# Design review: a minibinder against bacterial orotate phosphoribosyltransferase

The starting design was a helical, 66-residue minibinder that rested its first and third helices against a helix and neighbouring loops of bacterial orotate phosphoribosyltransferase. All structures and binding outcomes described here were predicted computationally, not measured.

Target sequence: MDYISLLEQEGALLKGHFLLASGLHSDKYIEKFRILENPKSLEPFIQKMVELSPKVDWVIGPTLGGAIIAFELARVLGVRSAYSERNGEGRVLRRGFNIKEKDSILIVDDILTTGGSITDAIVSIEKGKILGAVVMIDRSVDDIDFGIPLYSVLHYPINNYKPENCPLCREDIPLTKRGGGRGYGTR

Starting binder sequence: NEPDDMTDEELIRRARRFARRAEQGEEVSAEDVERIRRGLESRVERHPGAYRWQFLLDEFRARLRR

Predicted structure:
């Protein structure tokens, strides 16, 4: 499967000069909602996750993208799904998901950047054995070690730049603002 | 001192903040380090099946470079 072509066809991989919510700059931006909004486009990623992942009782992901992927993967696997929500600086499971101490868990997420969301999800899970994590896109440029197996459907490193060190700024390419749209569409 | 008076949430917050501060090269008091360590070790002992506590303890120890 050519996942990069799929991302491009769906308008999910953009090239330019982007101002991210972090204040950093990048020459690429992944508009994950172009995939997450279309179950047909998400399907190849889900099928690959089925191939990569260990057998589990629960699939759990951080909101919002991780929660969407967790439900769809759990549906295909015939298991249960849950999600962790932001709570201050971290995340919690709030909905009374009935996870037992003997249950096995797969963590999923949409995009791996620094690993903060996956770390927060790990910490939010009070019961069960976490067997691994699987992500749709690993855009990280460094190795990230969570102490559990990490799988990715696509590894596509994307550099972030501080404004003072941005090569696109040096070329006077205009900035386009991205980020902050996660979960805020009243649409 | 054996203060296990922190809630799980406060201990998690302090452990996560320690990891960020240590990565950035900031100093953390020996008293705070010891409180976090004791808290995490206590949770691992009382909840050996809860992966989150072992995960946090392992991360904490790695940051101490012991």
């Amino acid at each position: 499967m050519d996942y990069i072509s799929l991302l491009e066809q769906e308008g999910a991989l953009l090239k330019g000069h982007f101002l991210l919510a972090s204040g950093l700059h990048s020459d690429k931006y992944i508009e994950k909602f172009r995939i997450l909004e279309n179950p047909k486009s998400l399907e190849p990623f889900i099928q690959k996750m089925v191939e990569l992942s260990p057998k589990v009782d629960w699939v759990i992901g951080p909101t919002l993208g991780g929660a969407i992927i967790a439900f769809e993967l759990a549906r295909v696997l015939g298991v249960r799904s849950a999600y962790s929500e932001r709570n201050g600086e971290g995340r919690v499971l709030r909905r009374g998901f009935n996870i037992k101490e003997k249950d096995s868990i797969l963590i999923v997420d949409d995009i791996l950047t620094t690993g903060g969301s996956i770390t927060d999800a790990i910490v939010s899970i009070e019961k069960g054995k976490i067997l691994g994590a699987v992500v749709m896109i690993d855009r990280s440029v460094d190795d990230i070690d969570f102490g559990i197996p990490l799988y990715s459907v696509l590894h596509y490193p994307i550099n972030n730049y501080k404004p003072e060190n941005c090569p696109l700024c040096r070329e006077d390419i205009p900035l386009t603002k991205r980020g902050g749209g996660r979960g805020y569409g009243t649409r | 001192n054996e203060p296990d008076d922190m809630t799980d949430e406060e201990l998690i917050r302090r452990a996560r903040r320690f990891a960020r501060r240590a990565e950035q090269g900031e100093e953390v008091s020996a008293e705070d380090v010891e409180r976090i360590r004791r808290g995490l070790e206590s949770r691992v002992e009382r909840h050996p099946g809860a992966y989150r506590w072992q995960f946090l303890l392992d991360e904490f120890r790695a940051r101490l470079r012991r």

The target's V123 lay at the centre, touched by binder residues I12, R52, F55 and L56. On helix 3, F55 also covered target T119, I122 and F146, while Y51 lay against target I122, I130 and I148. Helix 1 supplied salt bridges, from R16 to target D120 and from R17 and R20 to target E89. Each mutant was made from, and compared with, the best design so far, called the incumbent.

## The contacts around target V123

R52M, on helix 3, produced a large predicted loss. The arginine had lain against target V123 and E126 and hydrogen-bonded to the V123 backbone. Methionine cannot donate that bond, which may be why the mutant had no reliable placement on the target.

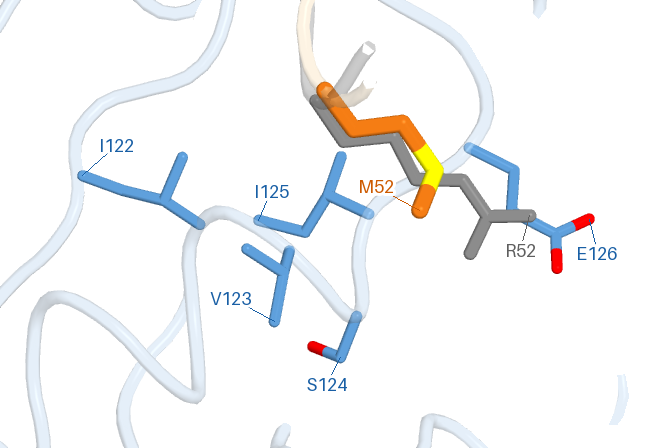
R52M beside target V123 and E126, with the old side chain gray, the new one orange and target residues blue. The close-ups each come from a single predicted structure, whose polar contacts are dashed; a bond that most other predictions lack is treated as absent in the text.

E9F+R20M, both on helix 1, came out far behind in the prediction. E9 had only grazed target N87, whereas R20 had paired with target E89. No dependable complex emerged. Losing the salt bridge is a plausible cause, though the swaps were not separated.

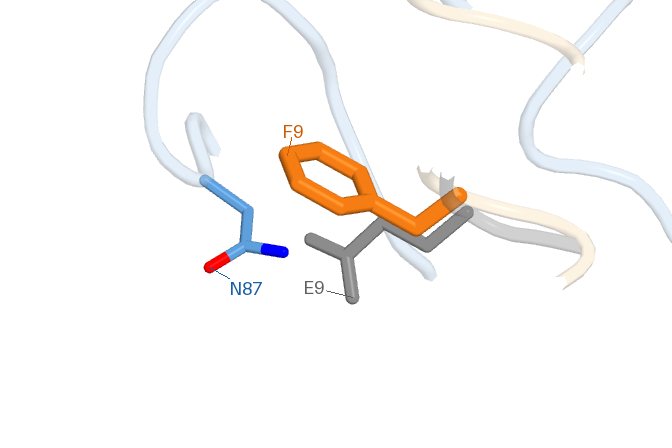
E9F near target N87, with the mutant laid onto the earlier design's pose.

With R16N+R52I, predicted binding was greatly reduced. R16 had touched target T119 and paired with D120, and neither replacement could supply an arginine's charge or reach. The binder's position became uncertain, perhaps because both helices gave up polar contacts at once.

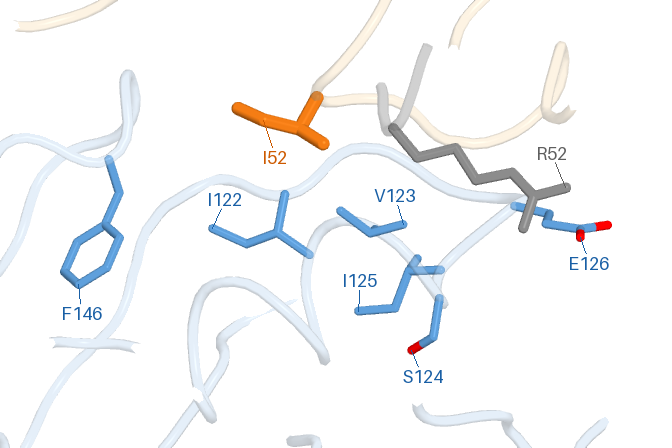
R52I near target I122 through E126 and F146.

I12V+F55M also brought a large predicted loss. Valine shortened the side chain facing target V123, and methionine replaced the ring covering the adjoining hydrophobic patch. The complex could not be placed reliably, suggesting that hydrophobic character alone was not enough for this pair.

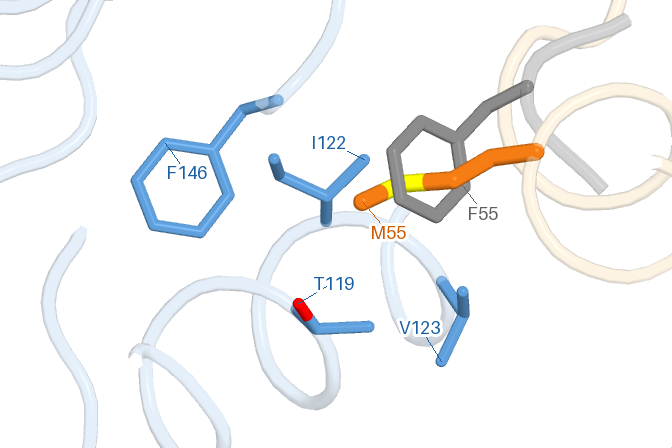
F55M with target T119, I122, V123 and F146.

## Helix 3 and its surroundings

Q54R gave a predicted gain and became the incumbent. Neither glutamine nor arginine at this helix 3 position kept a steady contact with the target, so their contacts do not explain the result.

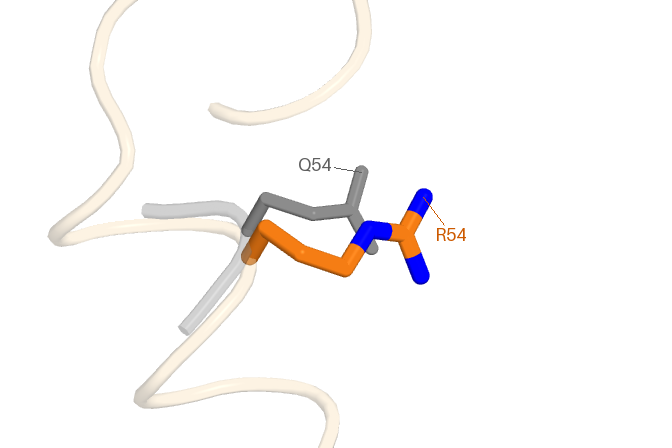
Q54R, with no target residue close enough to be drawn.

F55V fell far behind the new incumbent in the prediction. Valine still reached target T119 and I122 but not V123 or F146. Although binder R20 added packing against target E89, binder Y51 lost its contact with target I122 and its hydrogen bonds to the F146 and G147 backbone. The phenyl ring probably helped seat its neighbour as well as filling its own site.

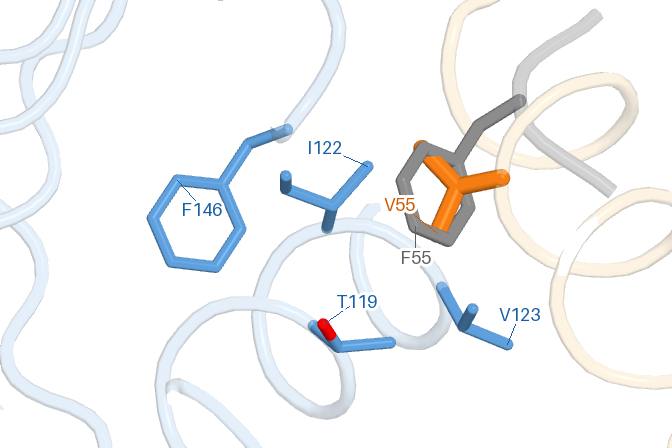
F55V against target T119, I122, V123 and F146.

Predicted binding dropped sharply with R20Y+L56I. Isoleucine kept leucine's contact with target V123, but tyrosine gave up the salt bridge to target E89 and found no lasting partner. That points toward position 20, although a β-branched residue in helix 3 may also have been costly.

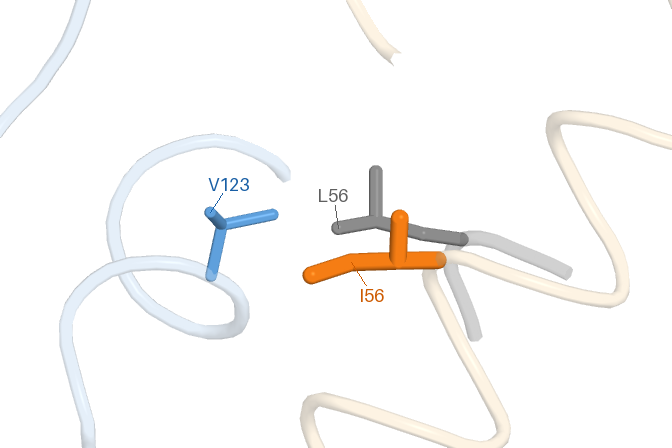
L56I beside target V123.

Y51Q led to a predicted loss, though a less severe one. The tyrosine had spanned target I122, I130 and I148 while bonding to the backbone of F146 and G147. Glutamine touched only I130 and bonded to its backbone, apparently an incomplete substitute for the broad ring.

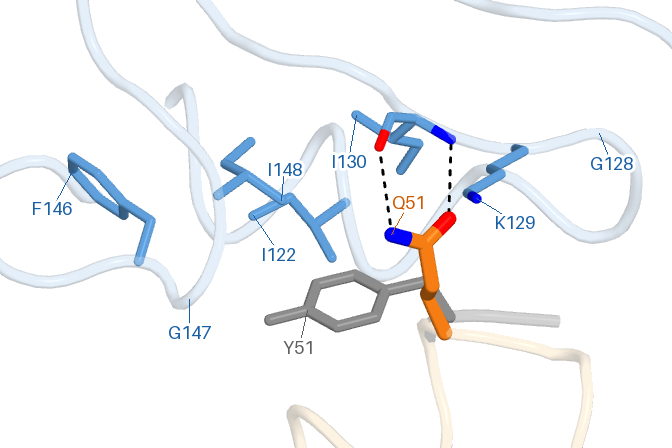
Y51Q among target I122, I130, F146, G147 and I148.

## The acidic edge and the central helix

R16F, on helix 1, reduced predicted binding substantially. A salt bridge with target D120 was exchanged for packing against target V123. The likely cost was leaving the aspartate without its polar partner, a role a phenyl ring cannot fill.

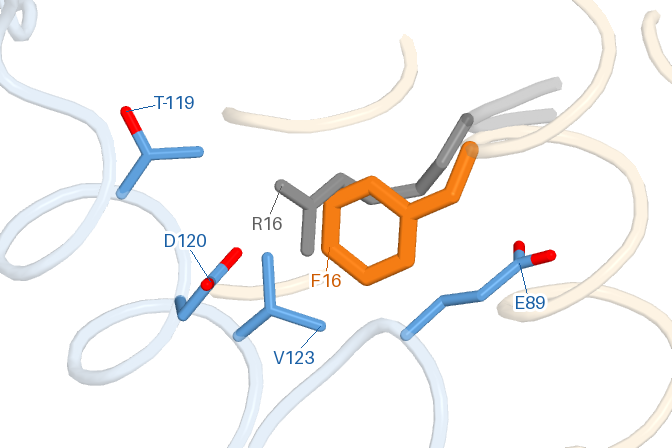
R16F near target E89, T119, D120 and V123.

R20F+R52D trailed the incumbent by a wide margin in the prediction. It removed the arginines that engaged target E89 and the V123 backbone, and no trustworthy arrangement was found. An aspartate near target E126 may have added charge repulsion.

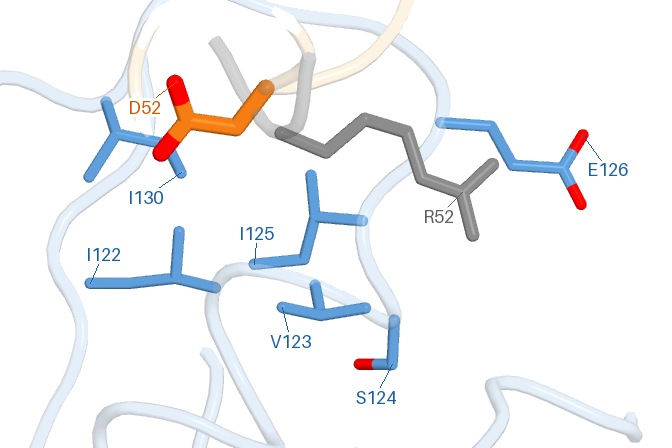
R52D near target V123 and E126, with the mutant laid onto the earlier design's pose.

For I12Y+F55W, the predicted loss was large. Both original residues had touched target V123, and both replacements were bulkier. Crowding is a reasonable guess, but the modelled complex was too uncertain to show it.

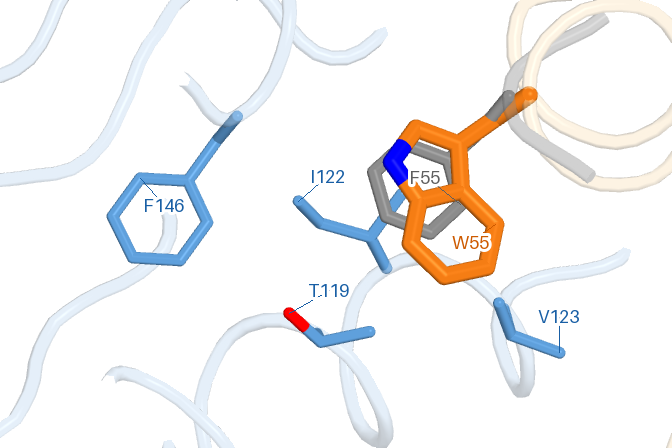
F55W beside target T119, I122, V123 and F146.

R16V+A50K left predicted binding much reduced. Valine could not reproduce the salt bridge to target D120, while A50, in a binder loop, had only brushed target E126. Any attraction between lysine and that glutamate seemingly failed to compensate, as the binder had no well-defined position.

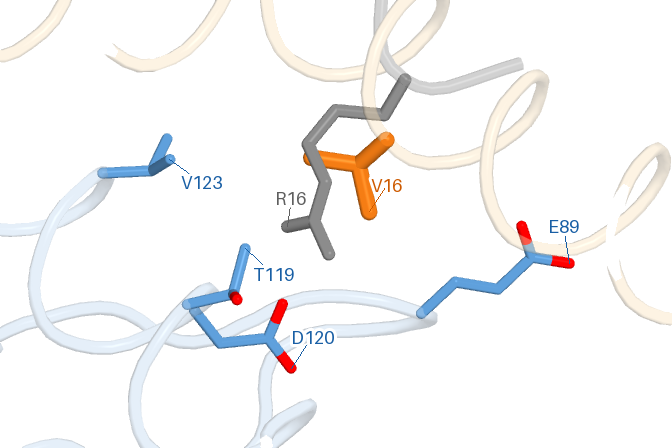
R16V with target E89, T119, D120 and V123.

## The rim and the helix 3 face

R13D+E59Q came out ahead in the prediction and joined Q54R in the incumbent. Position 13, on helix 1, had no steady target contact before or after. On helix 3, Q59 made a glancing contact with target D145 that E59 had lacked, and binder R16 now rested against target E89. Removing a negative charge near D145 may have eased repulsion, but neither swap was tested alone.

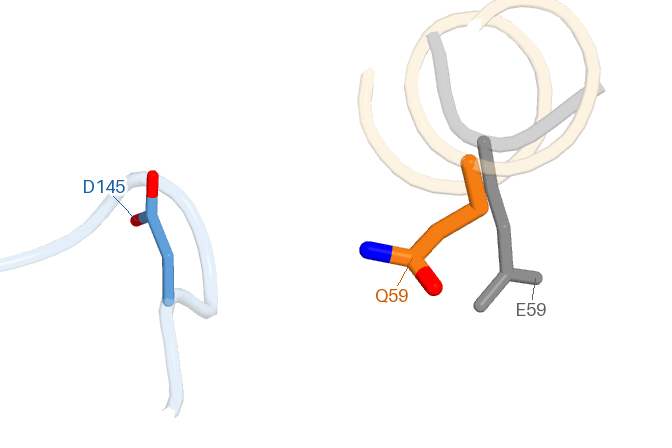
E59Q near target D145.

A large predicted loss followed R16F+R52L. Hydrophobic residues replaced the arginines lying against target E89 and E126, removing the donor to the V123 backbone too. The mutant had no convincing bound position, in line with earlier swaps at position 52.

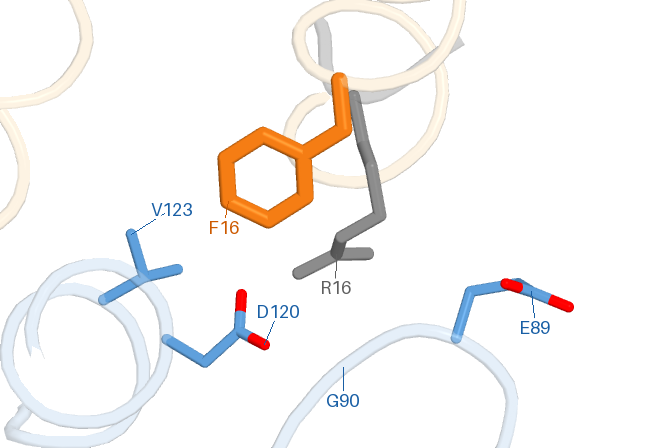
R16F near target E89, G90, D120 and V123, with the mutant laid onto the earlier design's pose.

R52Y alone came out far behind in the prediction, with no reliable placement. Tyrosine can donate a hydrogen bond, so arginine's fit against target V123 and E126 probably also depended on its flexible reach or positive charge.

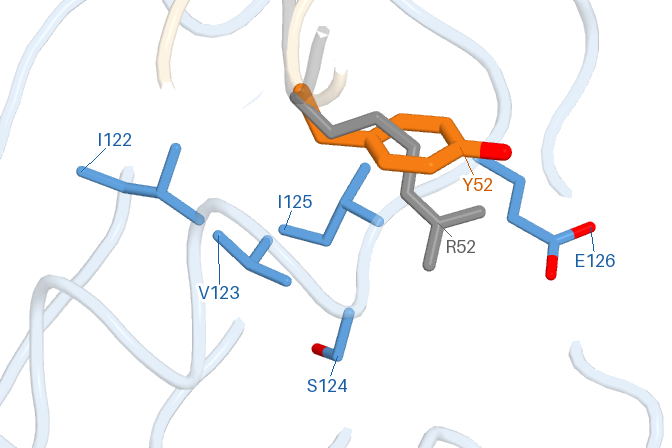
R52Y alongside target I122 through E126.

## The surface around target T119 and D120

I12V+F55Y sharply reduced predicted binding. V12 still touched target V123, and Y55 kept the phenylalanine's packing partners while adding a hydrogen bond to target T119. These contacts do not account for the loss, which might reflect the cost of burying a hydroxyl or looser packing by valine.

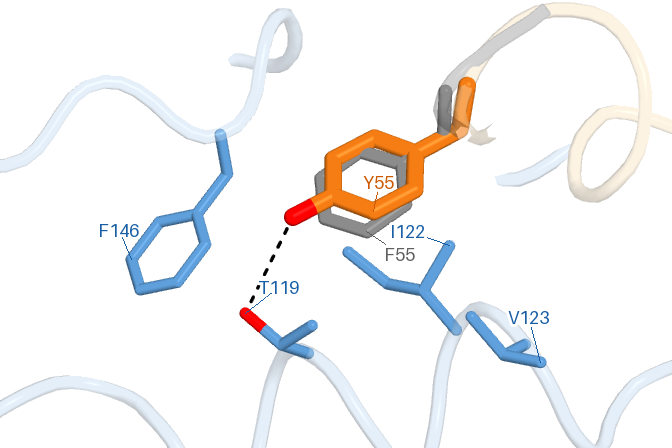
F55Y against target T119, I122, V123 and F146.

With R16Y+R21K, predicted binding improved, and both swaps entered the incumbent. Where R16 had rested on target E89, Y16 spread across E89, G90, D120 and V123 and hydrogen-bonded to D120. Position 21, also on helix 1, had no steady target contact with either residue. Tyrosine may have offered ring packing together with the polar partner that phenylalanine lacked, although its effect was not isolated from R21K.

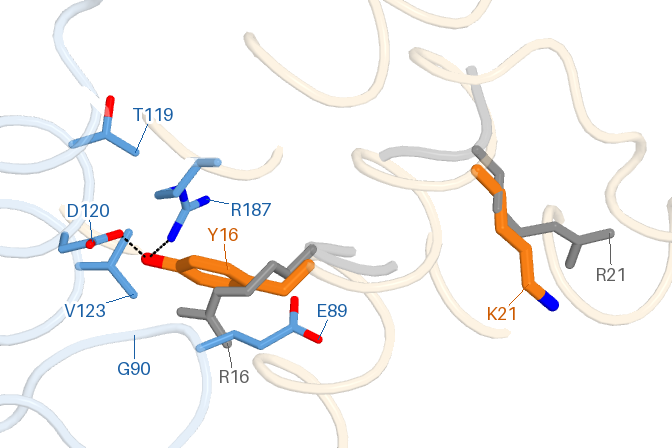
R16Y+R21K with target E89, G90, T119, D120, V123 and R187.

E23M+F55L resulted in a large predicted loss. Position 23, on helix 1, made no lasting target contact either way. Leucine kept target T119, I122 and F146 but missed V123. Binder Y16 also lost target V123, and binder Y51 lost target I122 and its bond to the F146 backbone. A new hydrogen bond from binder Q59 to target T119 apparently could not offset this disruption, which resembled that of F55V.

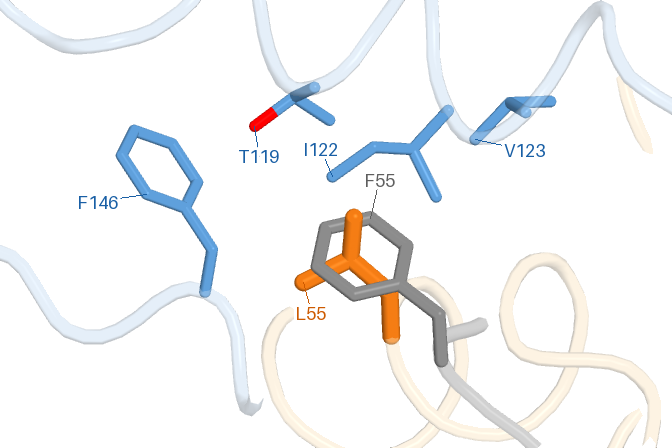
F55L beside target T119, I122, V123 and F146.

## The interface as a whole

The best design carried R13D+R16Y+R21K+Q54R+E59Q, a large predicted gain over the start, and its interface was modelled with confidence.

Final binder sequence: NEPDDMTDEELIDRAYRFARKAEQGEEVSAEDVERIRRGLESRVERHPGAYRWRFLLDQFRARLRR

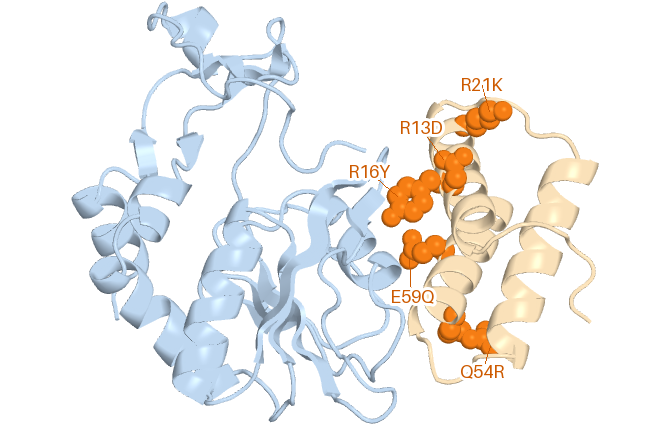
The final complex, with the target pale blue, the binder pale orange and side chains that differ from the start as orange spheres.

The predictions favored a binder that surrounded target V123 and preserved its helix 3 anchors. These were phenylalanine at 55 on the hydrophobic patch, tyrosine at 51 combining packing with backbone hydrogen bonds, and arginine at 52 reaching the V123 backbone. Single swaps at each reduced predicted binding. Binder I12 and L56 completed the packing, though they were only varied alongside other swaps.

At the target's acidic E89 and D120, the predictions favored arginine at binder position 20 and a hydrogen-bond donor at 16, with tyrosine in the best design. Neutral Q59 near target D145 was also part of a favored pair. They disfavored purely hydrophobic replacements for the interface arginines, and every mutant that shrank, enlarged or added a hydroxyl to F55.